Side chains at the interface of a minibinder and a Knr4/Smi1-like protein

A surface that mixes acidic side chains, exposed backbone and greasy methionines poses an awkward chemical problem: a binder must cover the nonpolar parts while compensating any polar groups it pulls away from water. This site on a Knr4/Smi1-like domain-containing protein from Pseudomonas presented that problem to a 68-residue minibinder. All structures and effects on binding described here were computed, not measured.

Target sequence: MDIKTFLKSKKEEHLLDGLAAVDDVSINAIRLGQKNAPDDYLEFLQEFGGGEIETTGFMLYNGFLEASDIFDDEAAVQFEGVMFFGDDMQGRCVGFDKNDEWAVVEIDAADMSVKKLCETFSLFVYSLLG

Starting binder sequence: RLNRDIIREIYKEYRARVEENPDNIDGIMEELLEELKEAFGGGSYDKRLEMYVEAYKQNLERELAEAQ

The two are predicted to dock like this:
Amino acid sequence: MDIKTFLKSKKEEHLLDGLAAVDDVSINAIRLGQKNAPDDYLEFLQEFGGGEIETTGFMLYNGFLEASDIFDDEAAVQFEGVMFFGDDMQGRCVGFDKNDEWAVVEIDAADMSVKKLCETFSLFVYSLLG
Amino acid sequence: RLNRDIIREIYKEYRARVEENPDNIDGIMEELLEELKEAFGGGSYDKRLEMYVEAYKQNLERELAEAQ
């Protein structure tokens, strides 16, 4: 099942009710700031948006945060190449690692450990909602 | 540190206030953000809390528009 059909089905199941689509001006600003940002992620924000996925407790941002927005200065240097797109509201932050072809990684703020979750935003969404 | 259950409980109070007075949603969301900052100590959480509140506000605005 392609990602668009999958997401339409999840919306019909009311799993996306906590999301609100991000406006085109904001999407264009993200593209200008991060020219290689994944198209599947930006299309998701444009069609479905950011907010909480209530069943999983995952919070999708309306765009990127950088490590300096999340961690203190010392820790932020460690994750400088990560563009964060969400977190579980408890200390697990998820983002794209620009140094690994924008693969999806998770940082656990409790010990600053890093785990590669998958290669693409669409795969992350399949795992999150499947 | 952040706590999802506490955040969700705080959201319930502010959602009720928006339902009673939707024209004041901007002011209510500013108060929500301030309460979250107080609950979690501010500082390194501020940007994430701003993202949470902005997303929640946009969701509430969408729901209000659909109810009309």

Each mutant was made from, and compared with, the best design so far, called the reference. Residues belong to the binder unless marked as the target's.

With R48->Y, predicted binding came out far weaker than for the starting design. R48, in helix 3, had rested against target I70. The mutant could not be placed reliably on the target, so it is only an inference that a broad, rigid ring fitted poorly there.

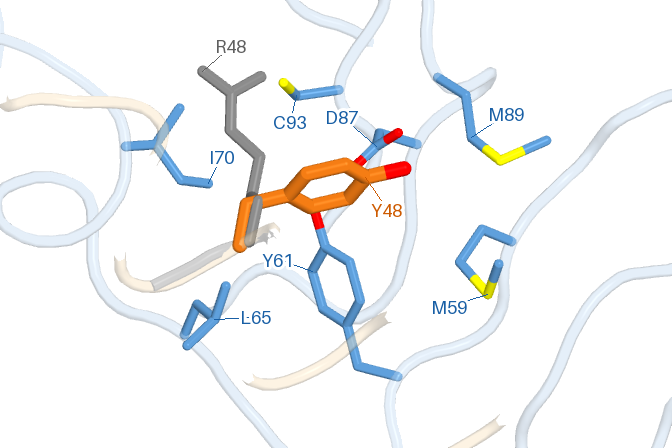
R48->Y laid onto the reference pose near target Y61, I70 and D87, with the old side chain gray, the new one orange and target residues blue. In every panel, a dashed line is a polar contact in that particular model; a bond that most other predictions lack is treated as absent in the text.

With Y11->F, S44->T and K47->E, the modelled complex seemed far more loosely bound. Y11 in helix 1 and S44 in a loop had only grazed the target, whereas K47 in helix 3 lay against target D69. Repulsion between acids was plausible, but no dependable pose emerged and no single replacement could be blamed.

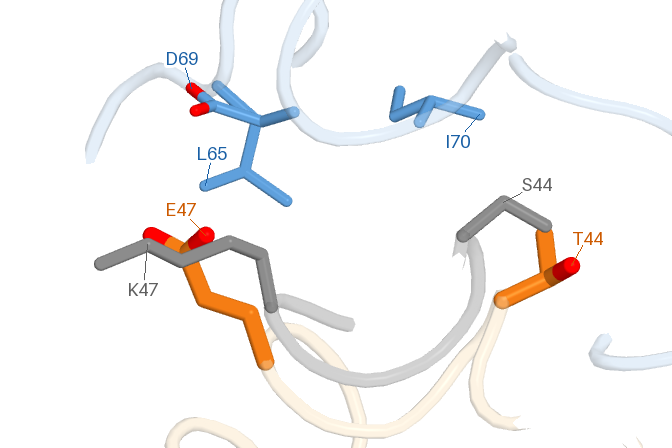
K47->E and S44->T beside target L65, D69 and I70.

All told, the Y52->F mutant was predicted to bind far more weakly. Y52, in helix 3, had packed against target M59, D87 and M89 and hydrogen-bonded to that aspartate. Phenylalanine keeps the ring but lacks the hydroxyl, which suggested that the hydrogen bond mattered, although the mutant's own placement was uncertain.

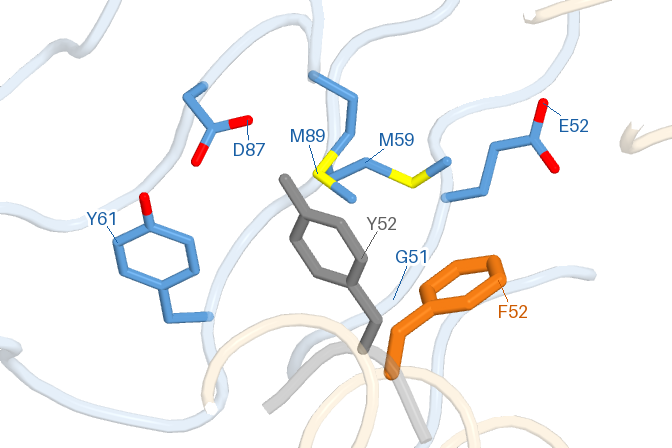
Y52->F among target M59, D87 and M89.

R8->P likely disfavored complex formation, by a large computed margin. R8, in helix 1, had formed a salt bridge with target E52 and a hydrogen bond to the backbone of target E54. Proline's side chain can do neither and tends to disrupt helices; without a trustworthy pose, these explanations could not be separated.

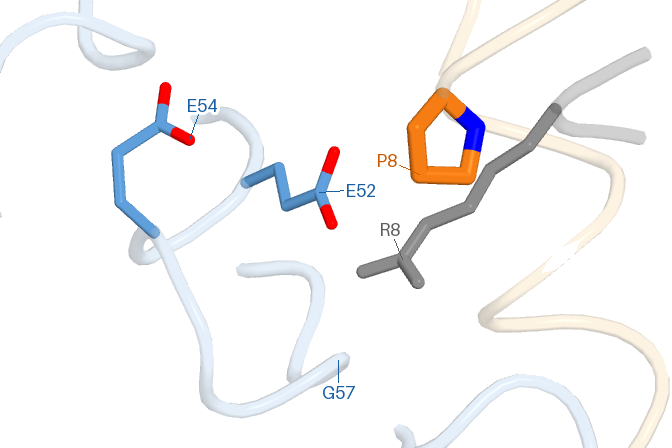
R8->P near target E52, E54 and G57.

With R4->W, K47->T and R62->Y, predicted binding came out far weaker. R4 in helix 1 had hydrogen-bonded to the backbone of target D88 and M89, R62 in helix 3 had done so at target D17 and L19, and K47 had touched target D69. Removing three positive charges near an acidic surface may have been costly, but the new contacts were unresolved.

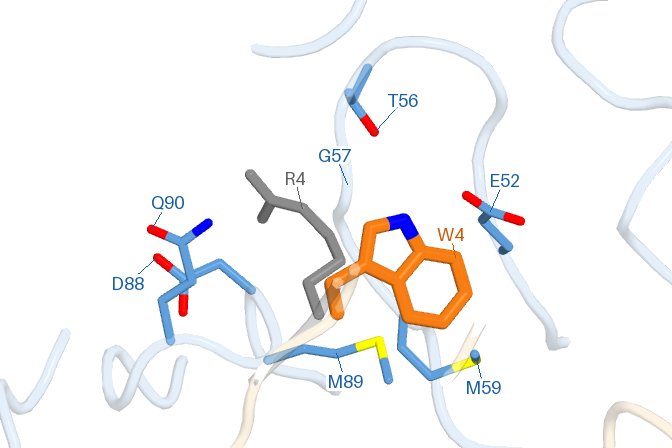
R4->W beside target G57, D88, M89 and Q90.

With I7->R, the modelled complex seemed much more loosely bound. I7, in helix 1, had leaned on target M89. No convincing arrangement was found for the mutant, perhaps because a charged group made a poor neighbor for methionine.

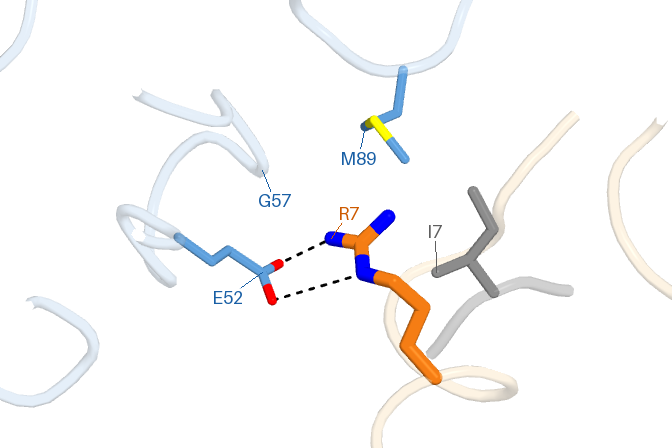
I7->R near target E52, G57 and M89.

The K47->R mutant was predicted to bind more strongly and became the reference. Where lysine had simply packed against target D69, arginine added a salt bridge, and the two backbones formed a hydrogen bond. Y45 also settled against target I70, F71 and D72. Since the charge was unchanged, arginine's reach and broad, hydrogen-donating tip probably helped.

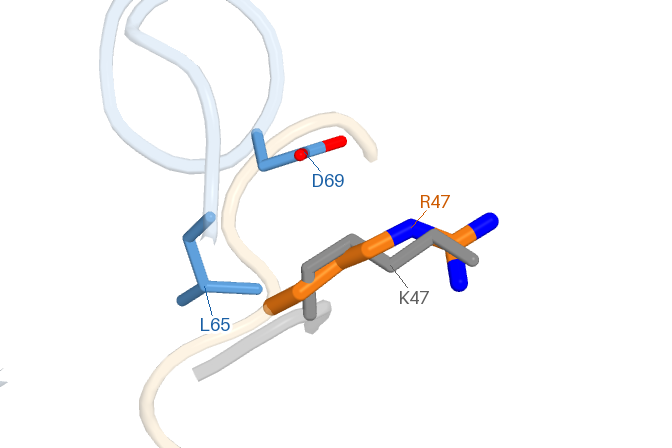
K47->R beside target L65 and D69.

D46->Y was predicted to disfavor complex formation. D46, in helix 3, had only brushed target D69 and I70, and tyrosine found no lasting partner. R48 gained a salt bridge to target D87 while Y45 lost its packing, so the cost may have come indirectly, through a shift in the interface.

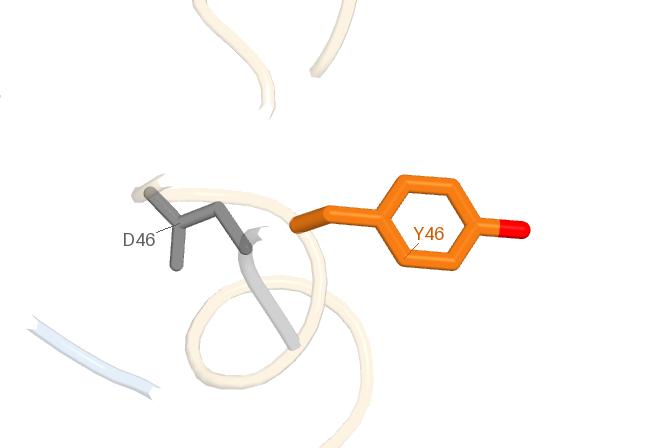
D46->Y with the old binder laid onto the new pose and no target residue close enough to draw.

With R62->K, predicted binding came out about equal to the reference, which was retained. Lysine kept the hydrogen bond to the backbone of target D17, added one at target L19 and touched target A20, while A55 lost contact with target M59. Either positive side chain appeared able to serve this target loop.

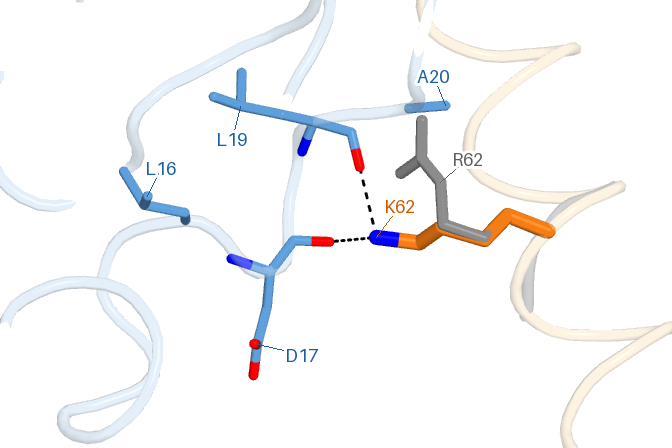
R62->K near target D17, L19 and A20, with the old binder laid onto the new pose.

With R48->I, the modelled complex seemed more tightly bound, and the replacement was carried forward. Isoleucine kept the contact with target I70 and gave up that with target C93. Elsewhere Y45 lost its packing, but Y56 hydrogen-bonded to target E52 and packed against target M59. Read alongside R48->Y, this suggested that a compact nonpolar group suited the position better than a large ring.

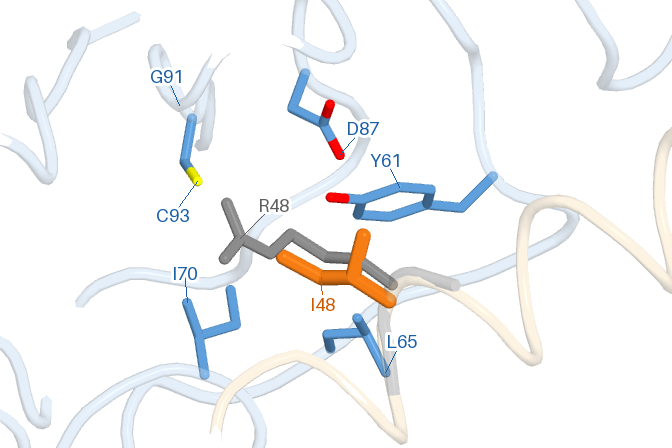
R48->I among target L65, I70, D87 and C93.

All told, the mutant combining R47->P, Q58->F and E63->N in helix 3 was predicted to bind more weakly. Proline still touched target L65 and D69 but lost the salt bridge, and phenylalanine lost glutamine's hydrogen bond to target N62. Position 63 had little contact before or after. Either polar loss, or proline's strain on the helix, could have contributed.

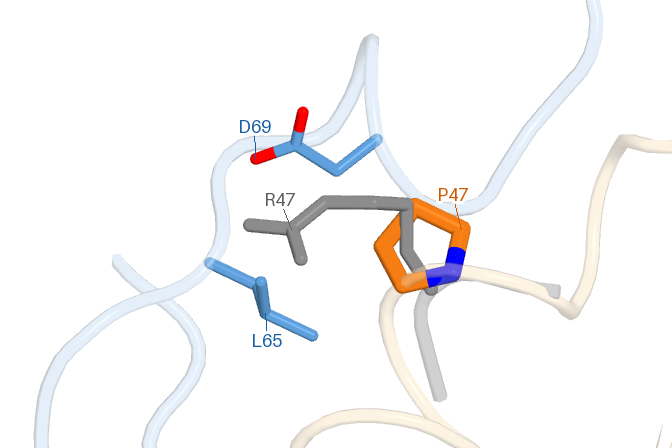
R47->P beside target L65 and D69.

Together, A55->V, Q58->A and R62->K likely favored complex formation in the model, and all three entered the reference. A55, in helix 3, had scarcely reached the target, whereas valine nestled against target G50, G51, M59, Y61 and N62. E54 took over from Q58 in hydrogen-bonding to target N62, and K62 kept the backbone bonds to target D17 and L19. Fuller packing by valine was an attractive explanation, since R62->K alone had changed little, but valine was never tested by itself.

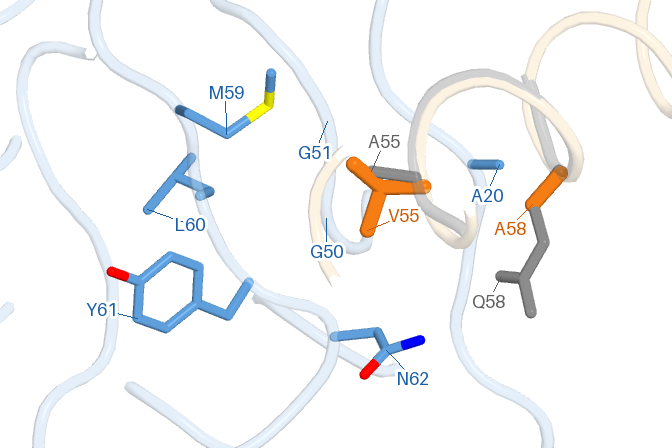
A55->V and Q58->A near target A20, G50, G51, M59, Y61 and N62.

With L2->R, R4->K and E54->Y, predicted binding came out far weaker than for the reference. L2, in the opening loop, had covered target M89 and Q90, but arginine only skimmed the latter. K4 lacked R4's hydrogen bonds to the backbone of target D88 and M89, and Y54 touched target N62 without bonding to it. The penalty could not be divided among these losses.

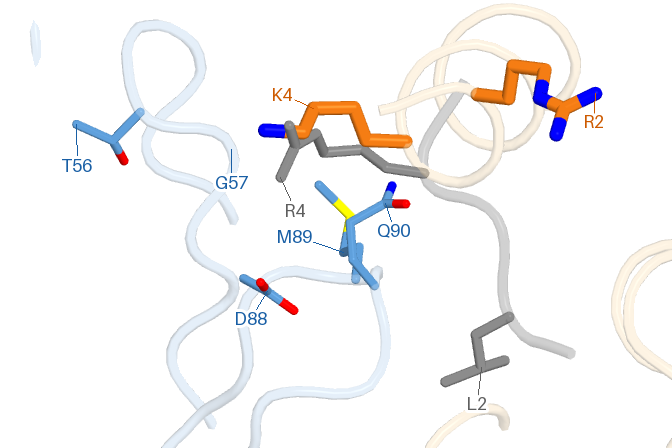
R4->K and L2->R beside target G57, D88, M89 and Q90.

With N59->S, the modelled complex seemed just as tightly bound, and the reference stood. N59, in helix 3, had touched target G18 and hydrogen-bonded to the backbone of target D17. Serine bonded to the backbone of target G18 instead, apparently an even exchange.

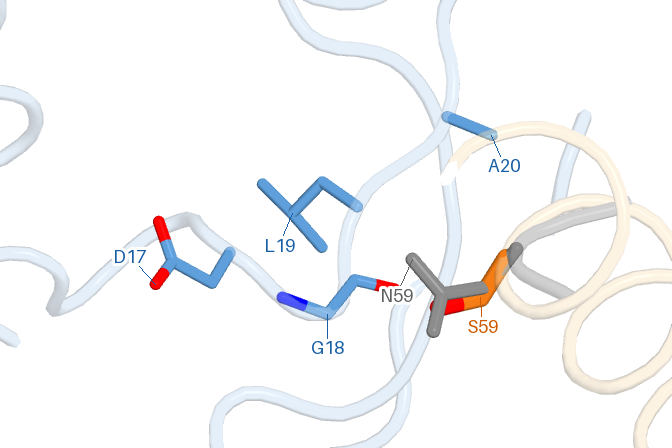
N59->S near target D17, G18, L19 and A20.

The R8->N mutant was predicted to bind more weakly. Short, neutral asparagine lost the salt bridge to target E52 and the hydrogen bond to target E54. R4 picked up a bridge to target E52 but released the backbone of target D88. As proline had also fared poorly here, arginine's length and charge both seemed useful.

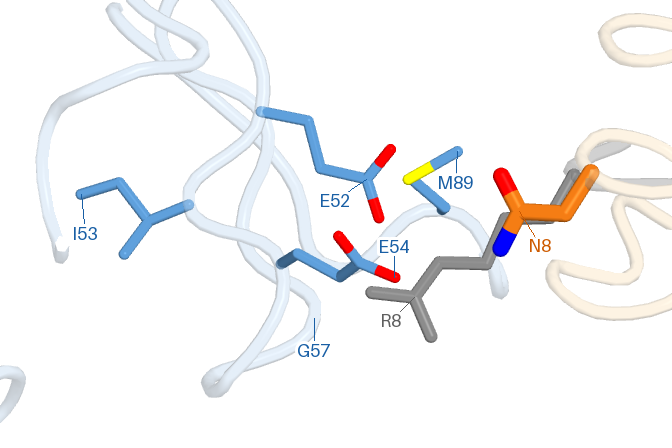
R8->N near target E52, E54 and M89.

Y52->K was predicted to disfavor complex formation heavily. Lysine still lay against target M59 and M89 and even formed a salt bridge with target D87, so the contacts alone did not explain the size of the drop. Considered with Y52->F, the result implied a need for both ring and hydroxyl.

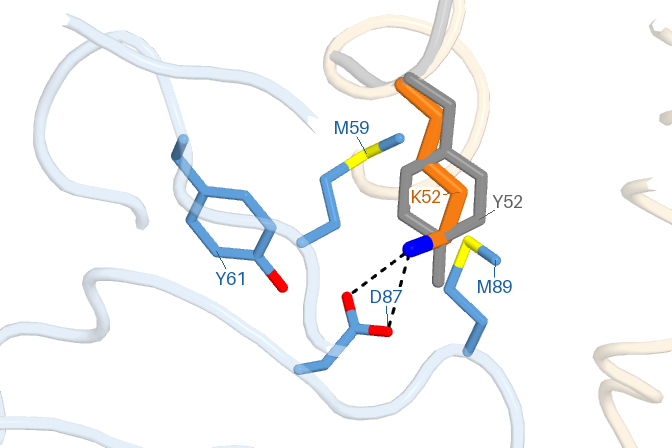
Y52->K among target M59, Y61, D87 and M89.

With R47->K, M51->K and N59->L in helix 3, predicted binding came out about equal, and the reference was kept. The salt bridge to target D69 disappeared, as did hydrogen bonds to target D17 and E52, although leucine still touched target G18. K51 preserved methionine's packing against target Y61 and L65 and added a hydrogen bond to target N62, which may have offset the losses.

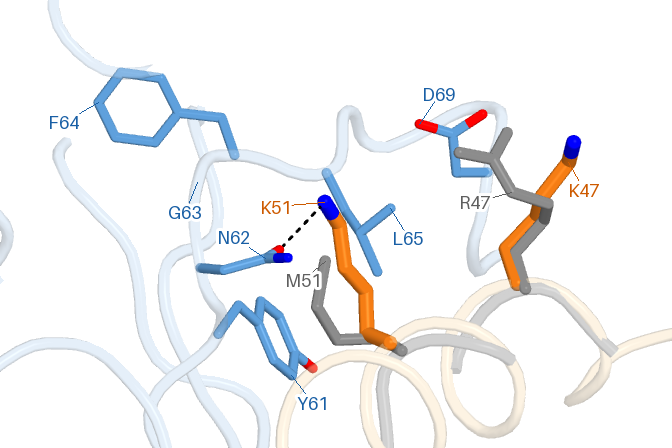
M51->K and R47->K beside target Y61, N62, L65 and D69.

The best design overall carried K47->R, R48->I, A55->V, Q58->A and R62->K. It was predicted to bind far better than the start, with a confidently modelled interface.

Final binder sequence: RLNRDIIREIYKEYRARVEENPDNIDGIMEELLEELKEAFGGGSYDRILEMYVEVYKANLEKELAEAQ

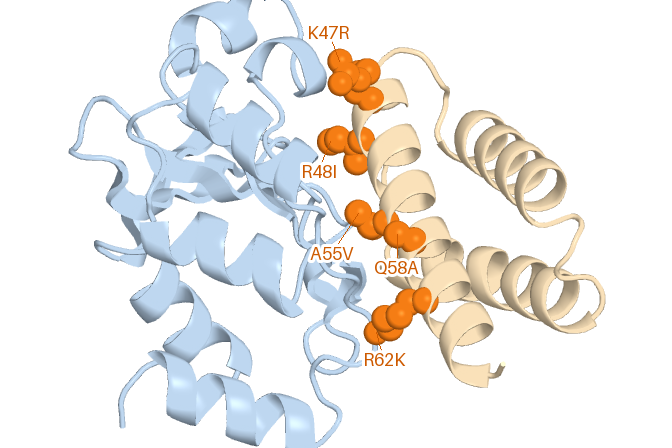
The whole final complex, with the target pale blue, the binder pale orange and side chains that differ from the start as orange spheres.

Taken together, the predictions favored an interface carried by helices 1 and 3. In and just before helix 1, they favored nonpolar L2 and I7 against target M89, R4 bonding to the target backbone nearby, and R8 reaching target E52. In helix 3, they favored arginine at 47 for target D69, a compact hydrophobe at 48 for target I70, and tyrosine at 52 to combine methionine packing with a hydrogen bond to target D87. Valine suited position 55, although the evidence there, as at 2 and 4, came only from combined replacements. There was more freedom at 59, which accepted asparagine or serine, and at 62, which accepted arginine or lysine. The predictions argued against proline in the contacting helices, tyrosine at 46 or 48, arginine at 7, a short neutral side chain at 8, and giving up either the ring or the hydroxyl of Y52.